Nanobody substitutions against a plant 2S albumin superfamily protein

The target is a bifunctional inhibitor/lipid-transfer protein/seed storage 2S albumin superfamily protein from Brassicaceae.

Target sequence: MKEQIFCQFLVVMMLLSSSQIQGERCNDSGIEVLRGCPDSIDKELPTPPRPSQGCCTLVRIIGMECVCEVINKEIEAAIDMQKLVNVAAACGRPLAPGSQCGSYLVPGGMIRH

Starting nanobody binder, numbered sequentially like the target rather than by an antibody scheme: QVQLVESGGGLVQAGGSLRLSCAASGRTFSTLAMAWFRQAPGKEREFVAAVRSSGNTYYADSVKGRFTISRDNAKNTVFLQMNSLKPEDTAVYYCAATEPFLSVRSISSYAYWGQGTQVTVSS

In silico complex, binder last:
């Protein structure tokens, strides 16, 4: 009984470790989206271009969860977070209204088009 | 790593022209944003111009219309064509590189720097 519970505890711990590893499986891959979409999220371009096919391929493959995981103060200072939200939507991976990406709160419903 | 070497500085008369070059070596030149900064005596280093890998260009207001930044990805080289030079353009000019997702105008974005080349504009 104790040995069987210990074996099941080890399996649960391995599964929990896999879940924590899944949270870490992004392993900064979101940086590749930022690298592939720079003009579309640039704070300084008043009319950002539509995301390129390469940008959207990265967004679709990597996912916005991994992108948001790498967002920090330095990156938020350099990119336009609303443009990033718009890129995600244009590439078919929209961020949910009211969700958070880094410190940015995605606007709730009011910007839908 | 990226190594940057500037050339083309020198002494020039006001109203003249000068072309700076920055040779880059190392990995990933084609994905980096490239920039020129300058530092005049007694002043802080300031942004002059930048070019992203896409070819989009950015200029400080003080040089817009007079300076042109360009890049040649095949030669891993960035250029700054400086026309209509004024004495206030006198400075050490630095080539710099940063990740494409950082601000091109902010000095704190730039991780790679050249040693600088002196430009002196006499009246």
């Amino acid at each position: 009984m104790k040995e069987q519970i210990f074996c099941q505890f080890l399996v649960v711990m391995m599964l929990l470790s896999s879940s924590q590893i899944q949270g870490e499986r992004c392993n900064d891959s979101g940086i590749e989206v930022l690298r592939g979409c720079p003009d579309s999220i640039d704070k300084e371009l008043p009319t950002p271009p539509r995301p390129s096919q390469g940008c959207c391929t990265l967004v679709r493959i990597i996912g916005m969860e991994c992108v948001c995981e790498v967002i920090n103060k330095e990156i938020e200072a350099a990119i336009d977070m609303q443009k990033l939200v718009n890129v995600a939507a244009a590439c078919g991976r929209p961020l949910a209204p009211g969700s958070q990406c880094g410190s940015y709160l995605v606007p709730g419903g009011m910007i839908r088009h | 790593q990226v190594q940057l070497v500037e050339s083309g500085g020198g002494l020039v008369q006001a109203g003249g022209s000068l072309r700076l070059s920055c040779a880059a070596s190392g990995r990933t030149f084609s994905t980096l944003a490239m920039a020129w900064f300058r530092q005049a005596p007694g002043k802080e280093r300031e942004f002059v111009a930048a070019v992203r890998s896409s070819g989009n260009t950015y200029y400080a207001d003080s040089v817009k219309g007079r300076f042109t930044i360009s890049r040649d990805n095949a030669k891993n080289t960035v250029f700054l064509q400086m026309n209509s030079l004024k004495p206030e353009d006198t400075a050490v000019y630095y080539c710099a590189a940063t990740e494409p997702f950082l601000s091109v105008r902010s000095i704190s974005s730039y991780a790679y720097w050249g040693q600088g080349t002196q430009v002196t504009v006499s009246s």

However plausible they seem, all the structures and binding effects here are computed predictions, not measurements.

1. Q: Could R52→S + F101→L cost the binder some of its predicted grip on the target?

A: Yes, the predicted grip loosens. The pair removes a positive charge from the binder's CDR2 loop and an aromatic ring from its CDR3. Neither the starting design nor this candidate settles into a reliable position on the target, so no contacts explain the decline, and neither substitution can be blamed alone. Both are dropped.

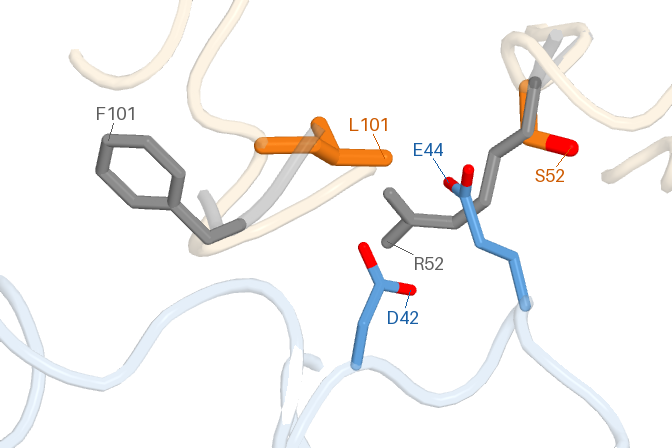
R52→S + F101→L near target D42 and E44, with the old binder laid onto the new pose, old side chains in gray, new ones in orange and target residues in blue. In every panel, a dashed line is a polar contact in that particular model; the description keeps to bonds found in a majority of the models.

2. Q: Is complex formation predicted to be favoured or disfavoured by P100→K in the binder?

A: Disfavoured. A rigid proline in CDR3 gives way to a flexible, positively charged lysine. The loop may lose some of its shape, but the binding position is uncertain before and after, so this is only a guess. The starting sequence remains the best design so far.

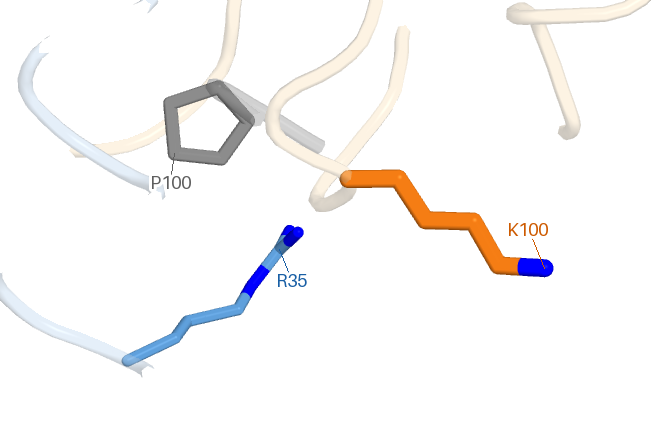
P100→K near target R35, with the old binder laid onto the new pose.

3. Q: Say whether S53→Q raises the binder's predicted affinity.

A: It does. The binder now takes up a credible position, with Q53 in CDR2 just brushing target R35 and P38. Glutamine is polar like serine but reaches farther, which may help the loop settle against this helical surface, although so light a touch hardly explains the gain. Q53 is carried forward.

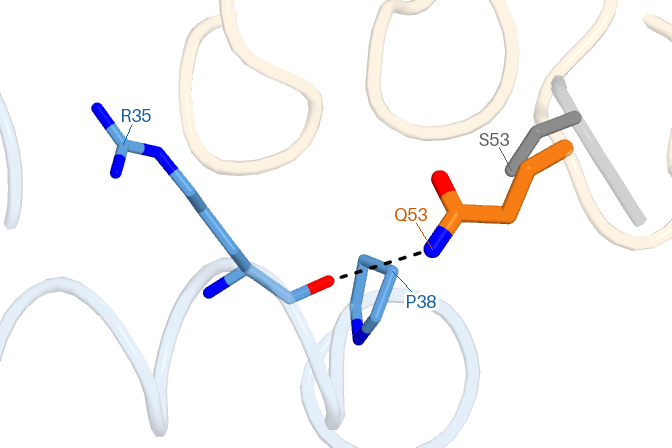
S53→Q with target R35 and P38.

4. Q: Compared with the best design so far, does the Y58→N version have improved predicted binding?

A: No, predicted binding declines sharply. Binder Y58, in CDR2, hydrogen-bonds to target D42 and lies against E44, both in a loop. With asparagine, the model can no longer place the binder reliably. Asparagine can form hydrogen bonds, but it probably lacks the reach and broad face to do tyrosine's two jobs. Y58 stays.

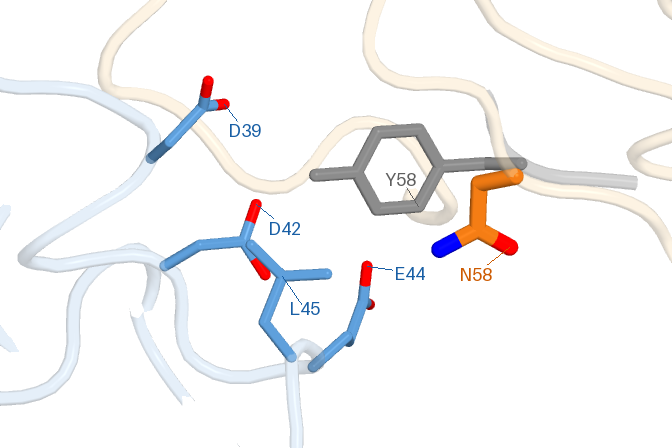
Y58→N with target D39, D42, E44 and L45.

5. Q: Might F101→R loosen the binder's modelled grip?

A: Yes, the modelled grip loosens greatly. The ring of F101 in CDR3 rests on target I31, L34, R35 and I75, a largely hydrophobic patch formed by helices. The arginine candidate has no dependable binding position. A positive charge probably suits neither the greasy side chains nor the like charge of target R35, and F101 is retained.

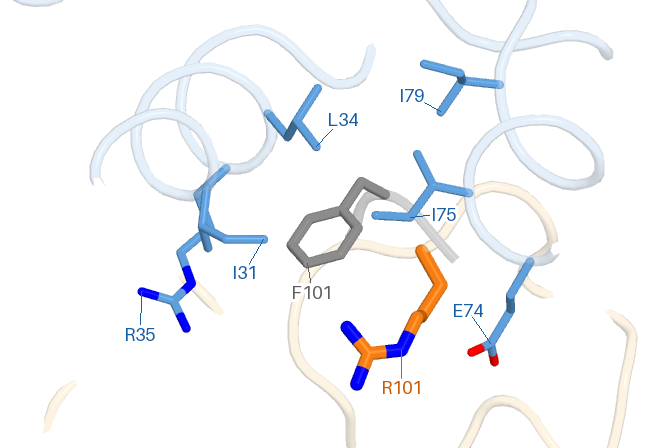
F101→R laid onto the earlier design's pose, among target I31, L34, R35, E74, I75 and I79.

6. Q: Does the model favour or disfavour complex formation after E99→D?

A: It strongly disfavours it. Binder E99, in CDR3, forms a salt bridge with target R35, and with aspartate the arrangement of the complex becomes uncertain. Aspartate keeps the negative charge but is one methylene group shorter, which suggests that the charge must be held at the right distance. The substitution is discarded.

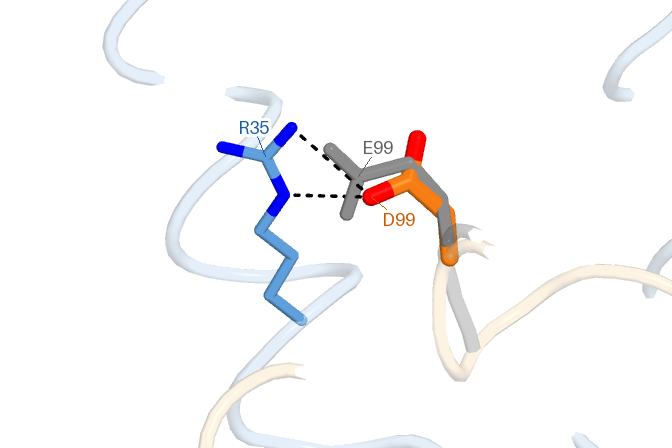
E99→D with target R35.

7. Q: Say whether Y58→H is expected to raise binding.

A: It isn't; it lowers predicted binding steeply. The binder's tyrosine offers a hydrogen bond to target D42 and a surface for E44, whereas the histidine candidate finds no convincing fit. Histidine is aromatic and polar, but shorter. Together with the asparagine result, this suggests that the site needs tyrosine's full length and its hydroxyl, so Y58 stays.

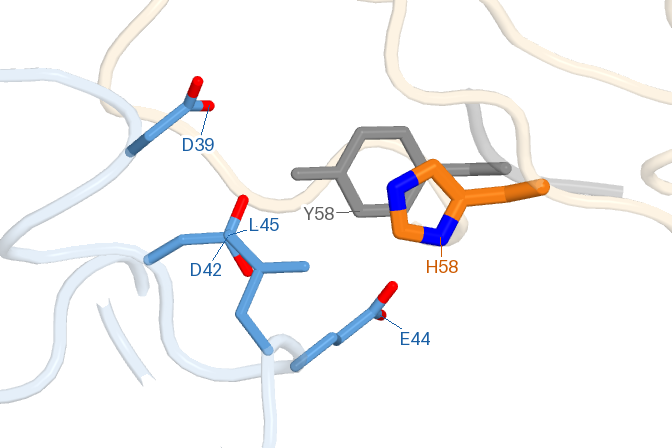
Y58→H with target D39, D42, E44 and L45.

8. Q: Set beside the best design so far, does the S106→R version show improved binding in the model?

A: Yes, modelled binding improves. Neither serine nor arginine at this CDR3 position keeps up a contact with the target, so direct contacts do not explain the gain. The added positive charge might complement the target's acidic residues from a distance, or alter how the loop sits. R106 is carried forward alongside Q53.

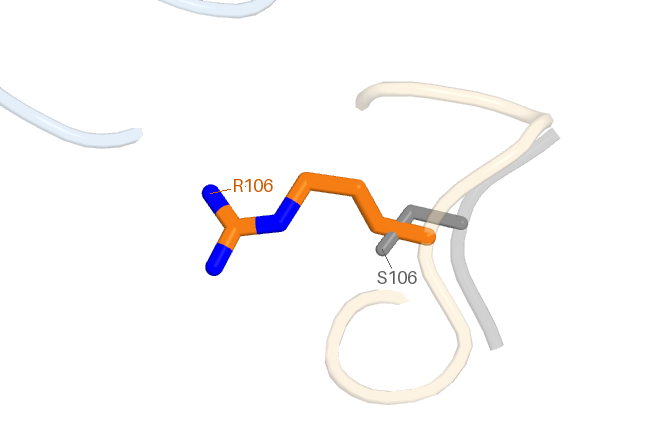
S106→R, with no target residue close enough to be drawn.

9. Q: Could L32→Y cost the binder some of its predicted hold?

A: No, the predicted hold stays about as before. This CDR1 position makes no lasting contact with the target as either leucine or the larger, aromatic tyrosine. Elsewhere, binder R52 stops resting against target D42, with little apparent cost. The candidate does not replace the best design so far.

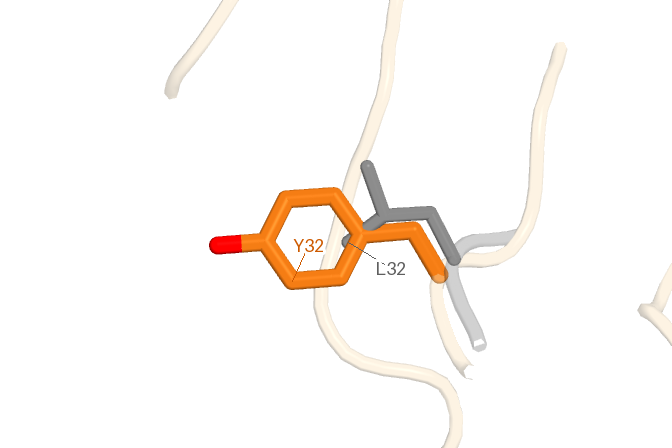
L32→Y, with no target residue close enough to be drawn.

10. Q: Is predicted complex formation favoured or disfavoured by E99→P?

A: Heavily disfavoured. Proline cannot supply the salt bridge that binder E99 makes with target R35, and the binder is left without a well-defined position. Proline also restricts the backbone, but since aspartate fares badly too, the simpler inference is that R35 needs a well-placed acid. E99 is kept.

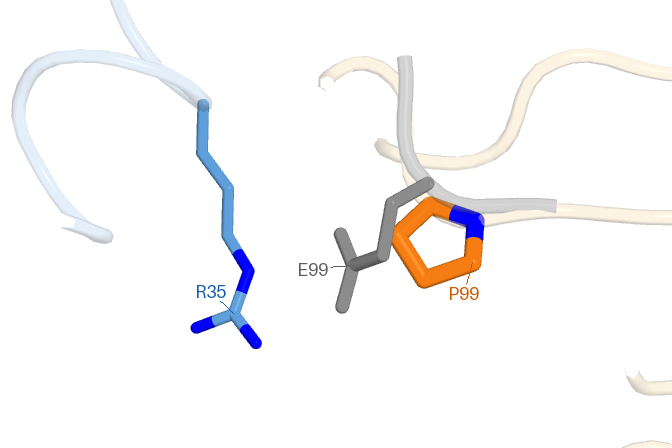
E99→P laid onto the earlier design's pose, beside target R35.

11. Q: Say whether L32→Y + A33→T raises computed binding.

A: It does. Neither CDR1 position is in sustained contact with the target before or after. Binder R52 even gives up its hydrogen bond to the backbone of target P38 and its close fit against P38 and D42, so the contacts do not account for the improvement. Because L32→Y alone makes little difference, the gain appears to need T33, either by itself or together with Y32. The branched threonine may adjust how the binding loops are supported. Both substitutions join Q53 and R106 in the best design so far.

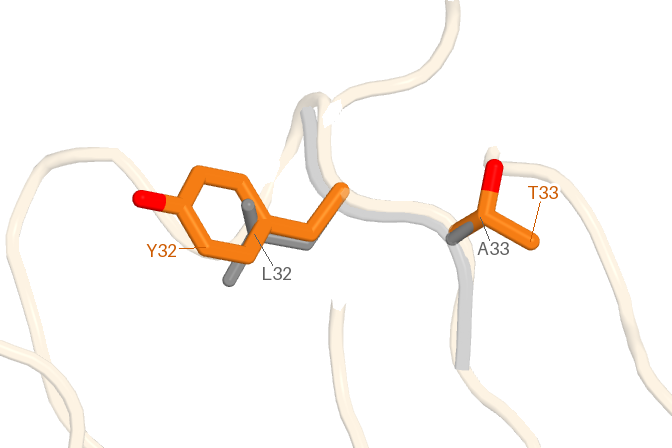
L32→Y + A33→T, with no target residue close enough to be drawn.

12. Q: Relative to the best design so far, does the S103→G version have better predicted binding?

A: No, predicted binding declines. Serine and glycine at this CDR3 position both only graze target A78, so the contacts give no clear reason. Glycine allows more backbone freedom, which may make the loop harder to hold in its binding shape. S103 stays.

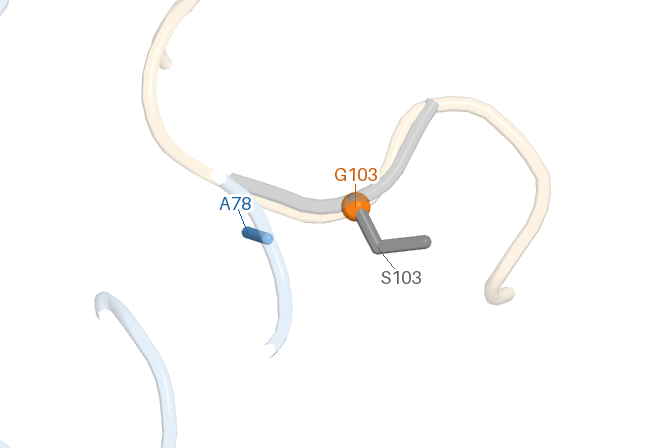
S103→G with target A78.

13. Q: Could P100→L weaken the binder's computed grip?

A: Yes, the computed grip is far weaker. Binder P100 nestles against target R35 and P38, while the leucine candidate cannot be placed with confidence. Charged lysine and hydrophobic leucine both do worse here, which suggests that proline's compact ring and constrained backbone are what count. It may also orient its neighbours E99 and F101, and it is retained.

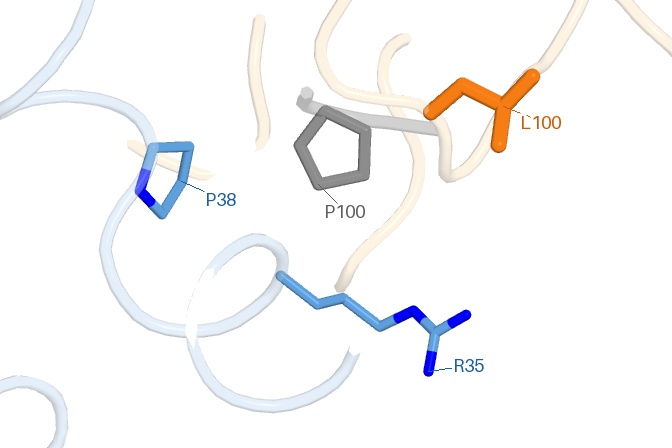
P100→L laid onto the earlier design's pose, beside target R35 and P38.

14. Q: Is the modelled complex favoured or disfavoured by R105→L?

A: Strongly disfavoured. Binder R105, in CDR3, forms a salt bridge with E44 in the target's acidic loop. With leucine, no trustworthy binding arrangement emerges. A shorter, uncharged side chain cannot pair with glutamate, and that loss is the likely cause. R105 stays.

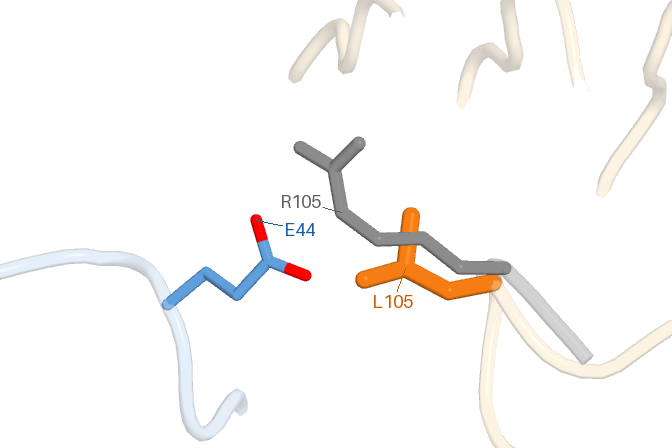
R105→L laid onto the earlier design's pose, beside target E44.

15. Q: Say whether E99→I raises expected affinity.

A: It doesn't; it lowers expected affinity greatly. Isoleucine removes the acid that pairs with target R35, and the binder's placement becomes doubtful. Although the target's hydrophobic patch is nearby, a greasy side chain does not seem to make up for the salt bridge. As with aspartate and proline, the result points to a need for both charge and reach, and E99 remains.

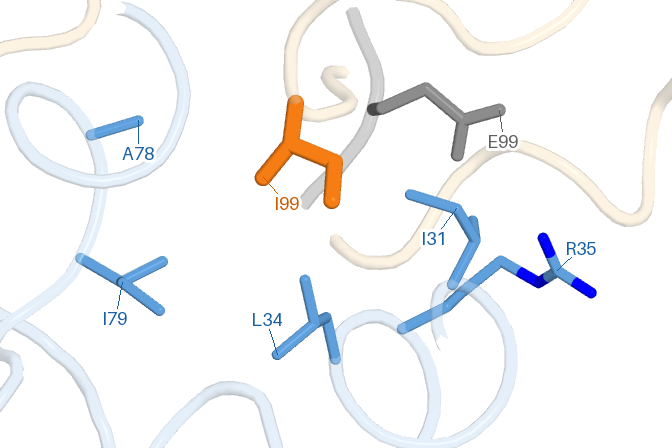
E99→I with target I31, L34, R35, A78 and I79.

16. Q: Compared with the best design so far, is the S109→K version predicted to bind better?

A: No, it is predicted to bind far worse. Binder S109, in CDR3, has only a glancing contact with target E74. Lysine might seem a natural partner for that acid, yet the candidate has no reliable binding position. The old contact is too faint to explain so large a drop; perhaps the long side chain crowds the interface or disturbs CDR3. S109 is kept.

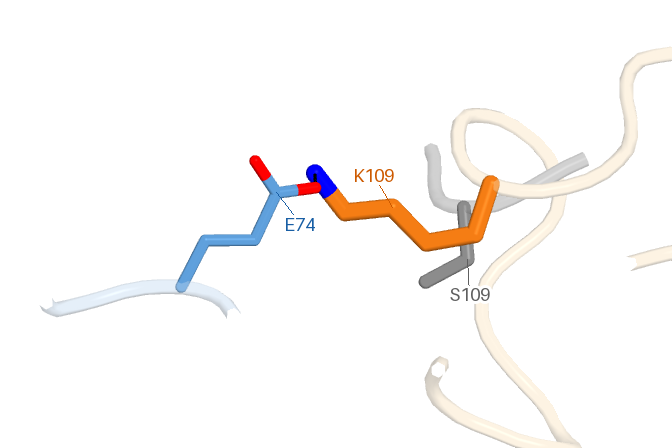
S109→K with target E74.

17. Q: Might L102→F cost the binder some of its expected grip?

A: Yes, much of the expected grip is lost. Binder L102, in CDR3, leans on target E74, probably against the nonpolar stretch of its side chain. Phenylalanine keeps the hydrophobic character but leaves the binder without a settled fit. Its larger, flat ring may be the wrong shape for the space beside this helix. L102 stays.

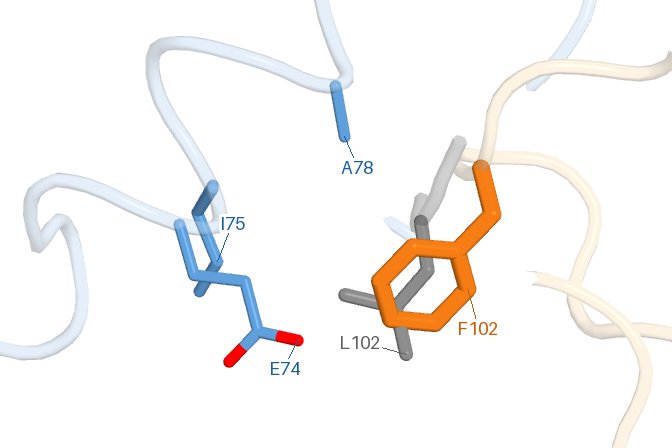
L102→F with target E74, I75 and A78.

18. Q: Do the predictions favour or disfavour complex formation with S54→N?

A: They disfavour it by a wide margin. Binder S54, in CDR2, hydrogen-bonds to target D39, and with asparagine the model is unsure where the binder sits. Asparagine can also donate a hydrogen bond, so the inference is that this spot needs serine's small size and short reach as well as polarity. The substitution is dropped.

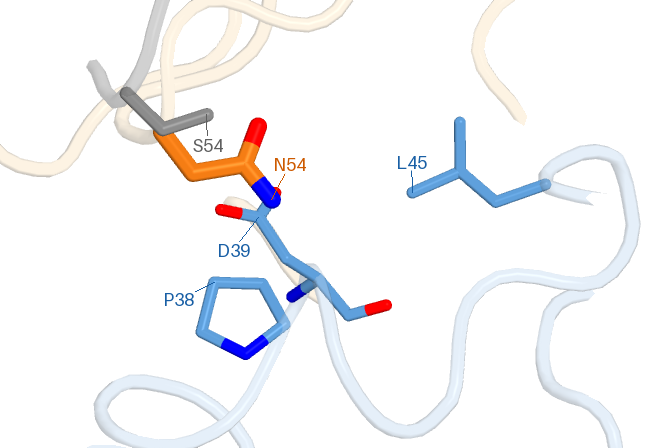
S54→N laid onto the earlier design's pose, near target P38, D39 and L45.

19. Q: Say whether E99→I + F101→G raises predicted binding.

A: It doesn't; it lowers predicted binding drastically. The pair removes both the acid that bridges to target R35 and the ring that covers target I31, L34, R35 and I75, and no credible complex results. E99→I alone is already very damaging, so the separate cost of glycine cannot be read from this candidate. Neither substitution is kept.

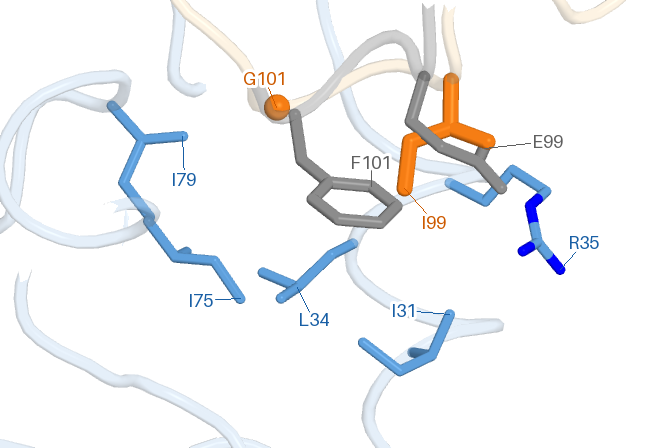
E99→I + F101→G laid onto the earlier design's pose, among target I31, L34, R35, I75 and I79.

The best design overall carries L32→Y + A33→T + S53→Q + S106→R. It is predicted to bind far better than the starting design, and its interface is modelled with confidence.

Final sequence: QVQLVESGGGLVQAGGSLRLSCAASGRTFSTYTMAWFRQAPGKEREFVAAVRQSGNTYYADSVKGRFTISRDNAKNTVFLQMNSLKPEDTAVYYCAATEPFLSVRRISSYAYWGQGTQVTVSS

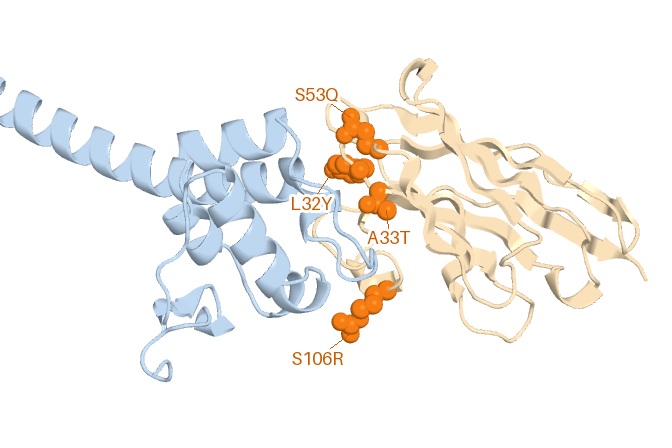
The whole final complex, with the target in pale blue, the binder in pale orange and the side chains that differ from the start as orange spheres.

On the target's helices, the predictions favour a binder that surrounds R35 and covers the hydrophobic patch beside it. That means a full-length acid at binder E99 for the salt bridge, a compact proline at P100 against target R35 and P38, and a large hydrophobic ring at F101 over target I31, L34, R35 and I75. Binder L102 supplies a medium-sized aliphatic side chain against target E74. Binder T31 also rests on target R35, though no candidate tests it.

Along the target's acidic stretch, the predictions favour well-placed hydrogen-bond donors and positive charges. These are the binder's small S54 for target D39, its long aromatic Y58 for target D42 and E44, and its R105 for target E44. Binder R52 forms a salt bridge with target D42 but is never changed alone. Binder N56, which hydrogen-bonds to target D39 and lies against L45, is untested.

The predictions argue against shortening or neutralising binder E99, replacing P100, putting a positive charge at 101 or removing the one at 105. They also disfavour smaller residues at 58, bulkier ones at 54 and 102, glycine at 103 and lysine at 109. Even chemically conservative swaps fare badly at the main contacts. The predicted gains come from keeping those residues and changing positions that touch the target lightly or not at all, as with Q53, R106 and the pair Y32 and T33.